# A helical minibinder against heat shock protein HslJ

The starting design was a minibinder of 77 residues, which lay against heat shock protein HslJ mainly through its second and third helices and the loop between them. Every structure and effect on binding described here was computed by a prediction model, so each is presumably a reasonable guess, but none was measured.

Target sequence: MKKLSFALSGMAVTLLMAACSNSMNTTGGNHKLEGTSWKLTSLSSITGDLPKTPKEVTLQLDTGRVYGSGGCNRYFGSYSLNGSSLKFNGVASTKMFCQGAMEVEDGLMQSINNTDGYFIQGKWLSLLKGADTLAKFEASRTIPK

Starting binder sequence: SREELRRELLERYSDLYEEFRKLGGTKEEFLEDVLEPYDFGQKIAAFDGDMTEDEVYALVEAVMRVLIEQGRKELAQ

Backbone model:
């Protein structure tokens, strides 16, 4: 019964560790996976440009927790990270219906649920399943303290 | 106060609490599981001016429904 509770218990870990990581200031080139706010630019499930959504579609990873906006609803969960391997777990989302946003939200959640790795080049993040790109993001800003 | 918050959240999520108790969970266990995503949601809202108090409550509900469904699967074997 309490197994999922213990997984969620890690939510209380302070954000100070992420801030310390960002203070290195030694990286040139690639943005960091953790501590960056990522803006969705494409989904493999959607051909062409993404439909407009009421809110910006975002992804943030910080201190073992993933969260963001799917365009209308908010989502929250956890991730495990080992080198280039990335897996999201226990992702929950609010359930409001917003006309025009559901395809993007469904595609994002499908991408998150299928992710097993990632690749970063400069400001661009790709979520991967094997060699396949599921979703692409552009770095927007550093998550504030 | 923290005790007022605990009473408010228990009342707000009373239907979920009933489901949680049917799975063998206690009131204290429920409140611990609610308070964690609630406290984190409040931290997110402080950073993200676009996230409202109602969105925090909705996110807590979404998290608790995932927990309860996991508990149902474990009991169903």

On helix 2, binder Phe40 rested against target Arg65, Tyr67 and Phe76, while Leu59 on helix 3 met target Tyr75, Phe76 and Thr94. From the connecting loop, Asp48 and Met51 engaged target Arg74. All three helices also touched the target's N-terminal segment. Each candidate was made from the best design so far, the baseline, and compared with it.

## The inner faces of helices 2 and 3

The first candidate, Glu36Asp, shortened a helix 2 side chain that lay against target Ser9 and hydrogen-bonded to its backbone. It was predicted to be very harmful. The model could not place this binder with confidence, so there were no new contacts to interpret. Since the charge was unchanged, the reach of glutamate or its greater preference for helices may have mattered.

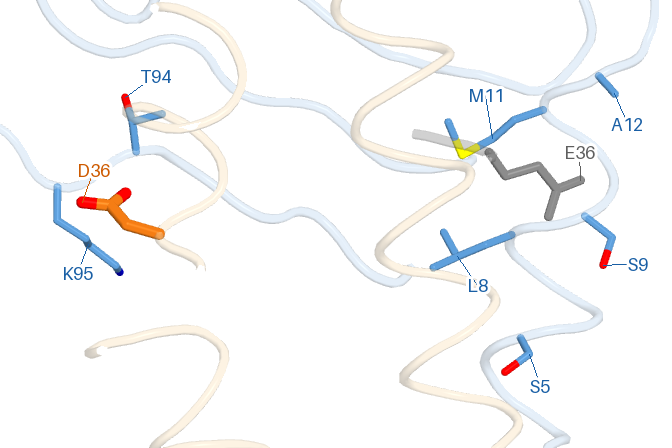
Glu36Asp laid onto the baseline pose, with the old side chain gray, the new one orange, and target residues including Ser5, Leu8 and Ser9 blue. The close-ups each come from a single predicted structure, whose polar contacts are dashed; only those that persist from model to model count as bonds in the text.

Ala58Glu put an acid on helix 3, where alanine had only grazed target Thr94. The calculation disfavored it, and again no reliable pose emerged. A long, charged side chain may have been hard to accommodate so near the target.

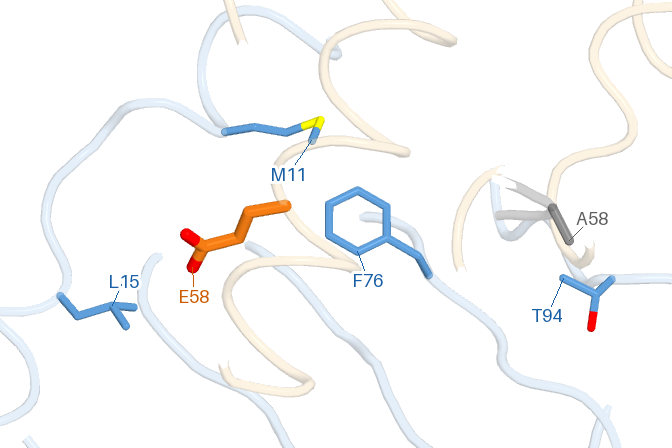
Ala58Glu laid onto the baseline pose, with target Met11, Leu15, Phe76 and Thr94.

Phe40Pro removed the ring that sat against target Arg65, Tyr67 and Phe76. Predicted affinity decreased, and the binder's placement became uncertain. Proline offers no aromatic face and cannot donate a backbone hydrogen bond, so it probably both cost contact surface and disturbed helix 2.

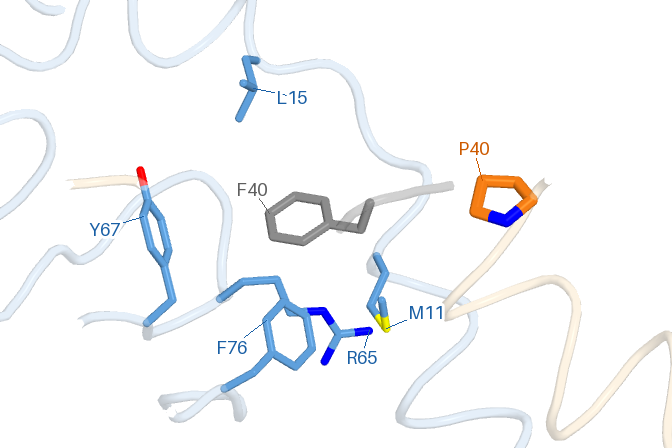
Phe40Pro laid onto the baseline pose, near target Arg65, Tyr67 and Phe76.

Ile44Val + Val63Arg changed both helices: binder Ile44 had touched target Tyr67, and Val63 had touched target Leu8. This candidate was predicted to bind more tightly and became the baseline. The binder settled into a shifted pose, in which Val44 merely brushed target Arg74. Arg63 lay along target Phe76 and Gly77 and hydrogen-bonded to Ser78 and the backbone of Gly90. Arginine suits such a surface, with an aliphatic stem to cover a ring and a tip that donates hydrogen bonds. That is a plausible contribution, although neither substitution was tried alone.

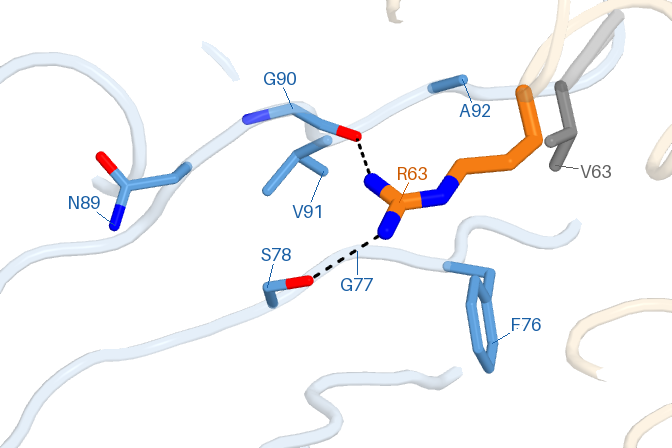
Val63Arg, with target Phe76, Gly77, Ser78 and the stretch from Asn89 to Ala92.

Glu36Trp + Arg63His replaced that arginine together with binder Glu36, which now rested on target Arg65 and Phe76. The pair was inferior by the score. Trp36 touched only target Arg65, and His63 kept Phe76 but made none of the arginine's hydrogen bonds. Binder Phe47 picked up target Ile143. Histidine was probably too short to reach the hydrogen-bond acceptors, though removing an acid beside Arg65 could also have hurt.

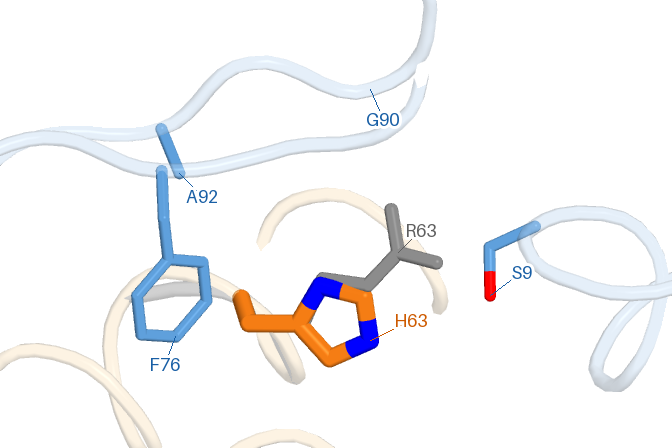
Arg63His, with the old binder laid onto the new pose beside target Ser9, Phe76, Gly90 and Ala92.

## The connecting loop and the start of helix 3

In the binder's loop, Met51Glu placed an acid where methionine had leaned on target Arg74. The substitution was predicted to be harmful. Glu51 kept the contact and added a salt bridge to Arg74, so the contacts alone did not explain the result. Perhaps the bridge failed to repay the cost of another charge in an already acidic loop.

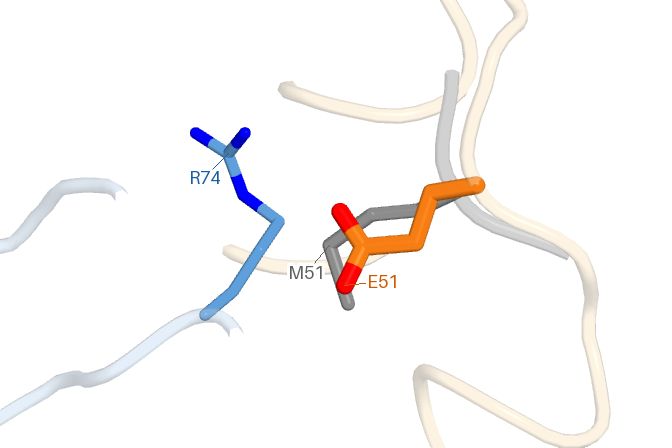
Met51Glu and target Arg74, with the old binder laid onto the new pose.

Ala58Ser added a hydroxyl to the alanine that skimmed target Thr94. It was predicted to be harmless but no help, and the baseline stayed. Ser58 made the same faint contact, while the pose shifted and binder Leu59 reached target Ser93. Taken with the glutamate tried earlier, this suggested that a small, neutral residue was sufficient here.

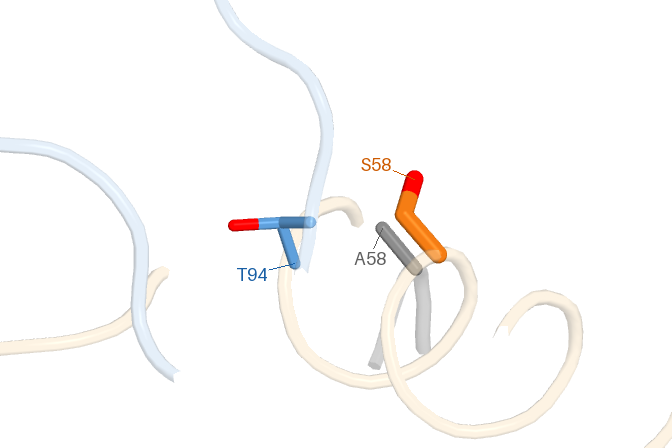
Ala58Ser beside target Thr94.

Asp54Gln neutralized a helix 3 residue that had no lasting contact with the target. The calculation favored it, and it was carried forward. The pose shifted, but Gln54 also lacked a steady partner, leaving no direct explanation at the interface. Glutamine may have eased repulsion among the neighboring binder acids.

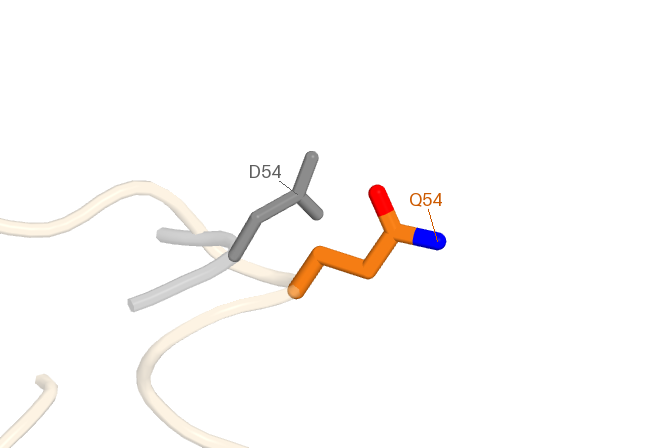
Asp54Gln, with no target residue near enough to be drawn.

## Around target Phe76 and Arg74

Pro37Met exchanged a helix 2 proline that sat against target Phe76 for a longer, flexible side chain. This candidate was predicted to bind more weakly. Met37 still met Phe76, but contacts changed elsewhere. Binder Val44 gained target Tyr67, Phe47 gained Ile143, and Glu55 formed a salt bridge with Arg74. Meanwhile binder Glu36 left Phe76, and Asp50 lost its bridge to target Lys55. The proline may have held a useful local shape in the helix.

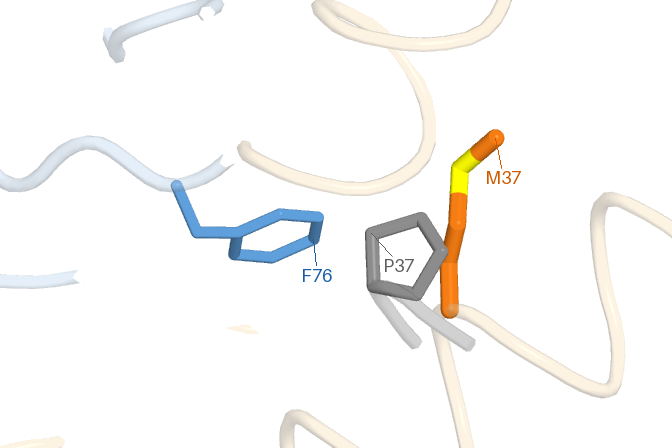
Pro37Met next to target Phe76.

Glu55Phe put a ring near the start of helix 3, where glutamate had touched target Met96. Predicted affinity decreased. Phe55 spread over target Arg74, Thr94 and Met96, while binder Asp50 lost its salt bridge to Arg74. The added packing apparently counted for less than keeping acids near this basic patch.

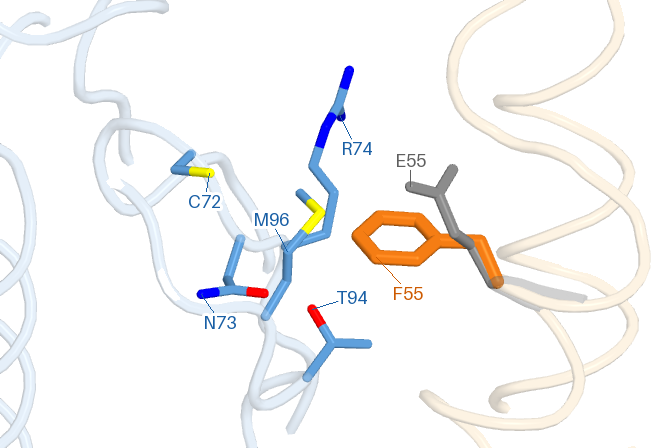
Glu55Phe, with the old binder laid onto the new pose near target Arg74, Thr94 and Met96.

Asp50Trp + Leu59Phe enlarged two well-connected binder residues. Asp50 had formed salt bridges with target Lys55 and Arg74, and Leu59 had nestled among target Tyr75, Phe76, Ser93 and Thr94. The calculation strongly disfavored the pair and gave no trustworthy pose. Lost charge pairing, crowding at position 59, or both could have been responsible.

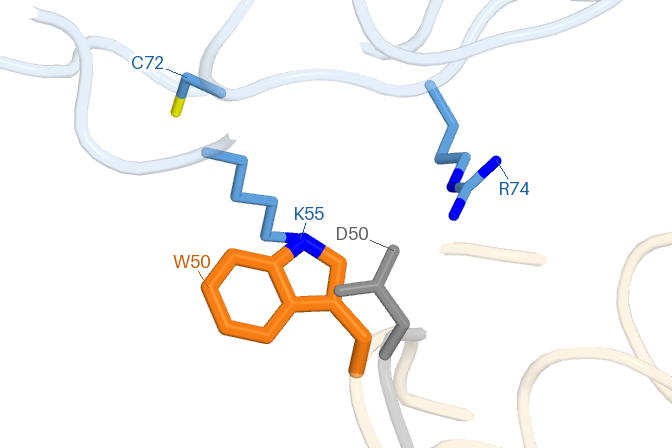
Asp50Trp laid onto the baseline pose, with target Lys55, Cys72 and Arg74.

In Asp48Thr + Glu55Asp, the outgoing Asp48 had only fleeting contact with target Arg74 and Lys145, and Glu55 lay against target Met96. This candidate was far inferior by the score. The pose moved, Thr48 settled against Arg74, and Asp55 left Met96 and scarcely reached target Thr94. Removing one acid and shortening another may have weakened the attraction to the basic patch, but their shares could not be separated.

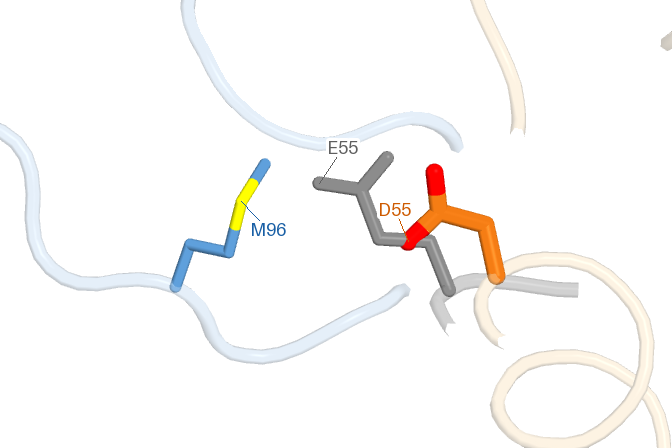
Glu55Asp shown with target Met96.

## Helix 2 and the neighboring acids

Gly41Leu added a side chain at a helix 2 position that had made no consistent target contact. Predicted affinity increased, and this became the baseline. Leu41 packed against target Phe76, binder Val44 gained target Tyr67, and binder Glu55 formed salt bridges with target Lys55 and Arg74. In exchange, binder Glu36 stopped packing against Arg65 and Phe76, and Asp50 lost its bridge to Lys55. Leucine probably filled unused space beside the aromatic ring, and it may also have steadied the helix relative to glycine.

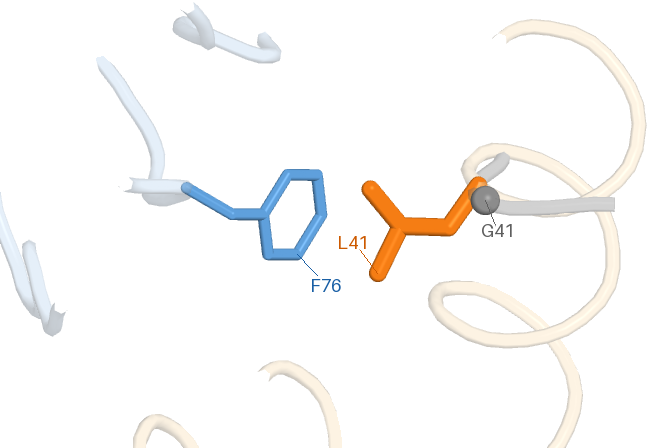
Gly41Leu and target Phe76, with the old binder laid onto the new pose.

Asp33Met + Ala46Glu altered two helix 2 residues, neither of which touched the target steadily in this baseline. The combination was predicted to be helpful, and both substitutions were kept. Met33 reached target Ala7, whereas Glu46 found no regular partner. Binder Arg63 regained contact with target Gly77, hydrogen-bonded to the backbones of Asn89 and Gly90, and was no longer close to the like charge of target Arg65. Methionine plausibly suited the hydrophobic N-terminal stretch better than aspartate, though the gain belonged to the pair.

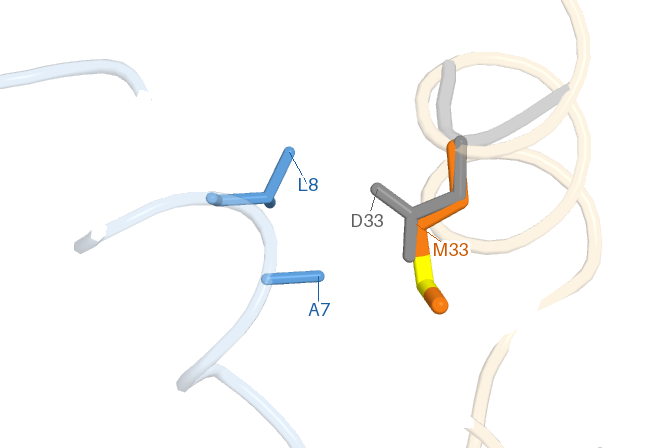
Asp33Met, with the old binder laid onto the new pose beside target Ala7 and Leu8.

Phe40His + Asp48Asn replaced the ring that spanned target Asp62, Arg65, Tyr67 and Phe76, along with a loop acid now paired with target Arg74. The candidate was predicted to bind much more weakly. His40 lost Asp62 but kept the other contacts, and Asn48 hardly touched Arg74. Binder Glu55 also lost its bridge to that arginine, although Asp50 gained one. A smaller, more polar ring and a missing charge could each have contributed, despite the similar shapes.

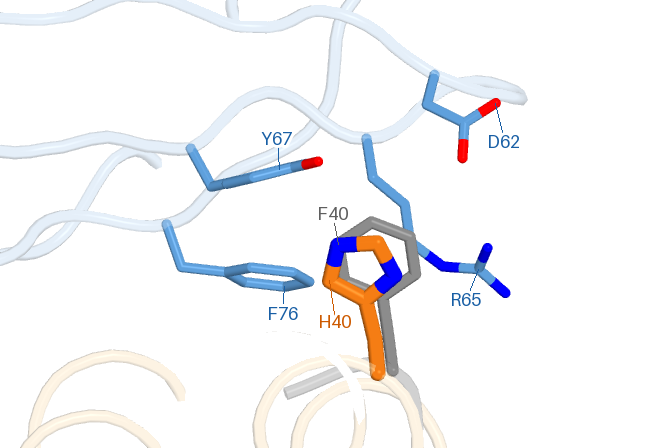
Phe40His among target Asp62, Arg65, Tyr67 and Phe76.

Glu36Lys + Glu55Tyr replaced two binder glutamates that formed salt bridges with target Arg65 and Arg74, respectively. Predicted affinity decreased sharply. Lys36 only brushed Arg65, while Tyr55 lay over target Arg74, Thr94 and Met96 and hydrogen-bonded to the backbone of Cys72. Binder Asp50 gained a bridge to target Lys55 and binder Ala62 met target Ala92, but Arg63 again came close to target Arg65. The new contacts presumably could not offset the lost bridges and the gathering of positive charges.

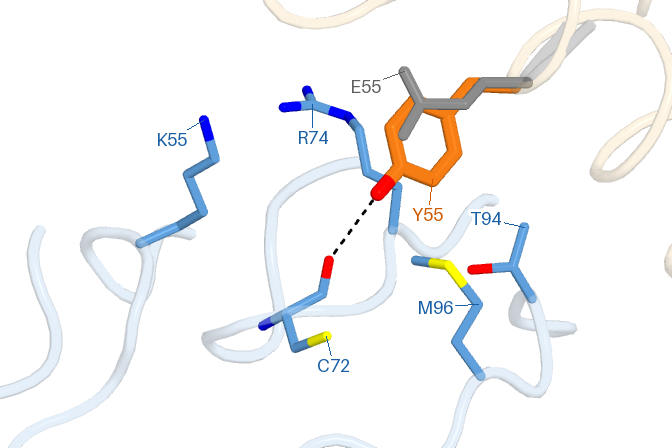
Glu55Tyr with target Lys55, Cys72, Arg74, Thr94 and Met96.

## The interface as a whole

The best design carried Asp33Met + Gly41Leu + Ile44Val + Ala46Glu + Asp54Gln + Val63Arg. It was far superior to the starting design by the score, and its interface was predicted with confidence.

Final binder sequence: SREELRRELLERYSDLYEEFRKLGGTKEEFLEMVLEPYDFLQKVAEFDGDMTEQEVYALVEARMRVLIEQGRKELAQ

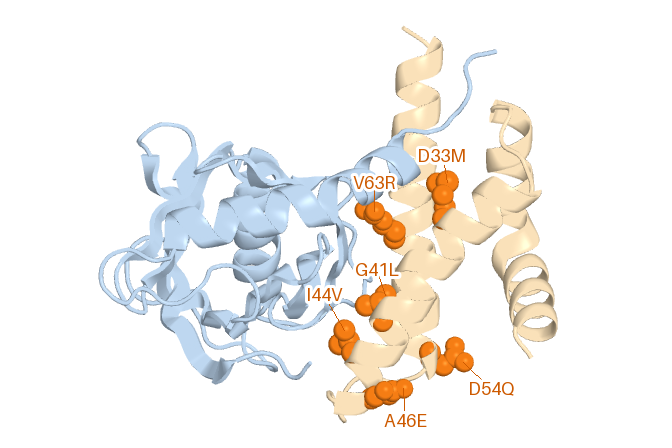
The final complex, with the target pale blue, the binder pale orange, and side chains that differ from the start as orange spheres.

The predictions favored a binder that covered target Phe76 and Tyr67 with nonpolar side chains. Binder Pro37, Phe40, Leu41 and Leu59 surrounded Phe76, and Val44 joined Phe40 on Tyr67. Single substitutions supported proline at 37, phenylalanine at 40 and leucine at 41, each against just one alternative. At the margins, the favored design had an arginine at 63, long enough to cross Phe76 and hydrogen-bond to target Ser78, Asn89 and Gly90, and a methionine at 33 against target Ala7. Support for those two came only from paired substitutions.

Around this center, the calculation favored well-placed acids: binder Glu36 facing target Arg65, and Asp48 and Glu55 facing target Arg74, with a nonpolar Met51 alongside and a small residue at 58. By these predictions, the things to avoid were proline at 40, extra acids at 51 or 58, and designs that shortened, neutralized or reversed the acids facing those arginines, even when an aromatic replacement touched more of the target.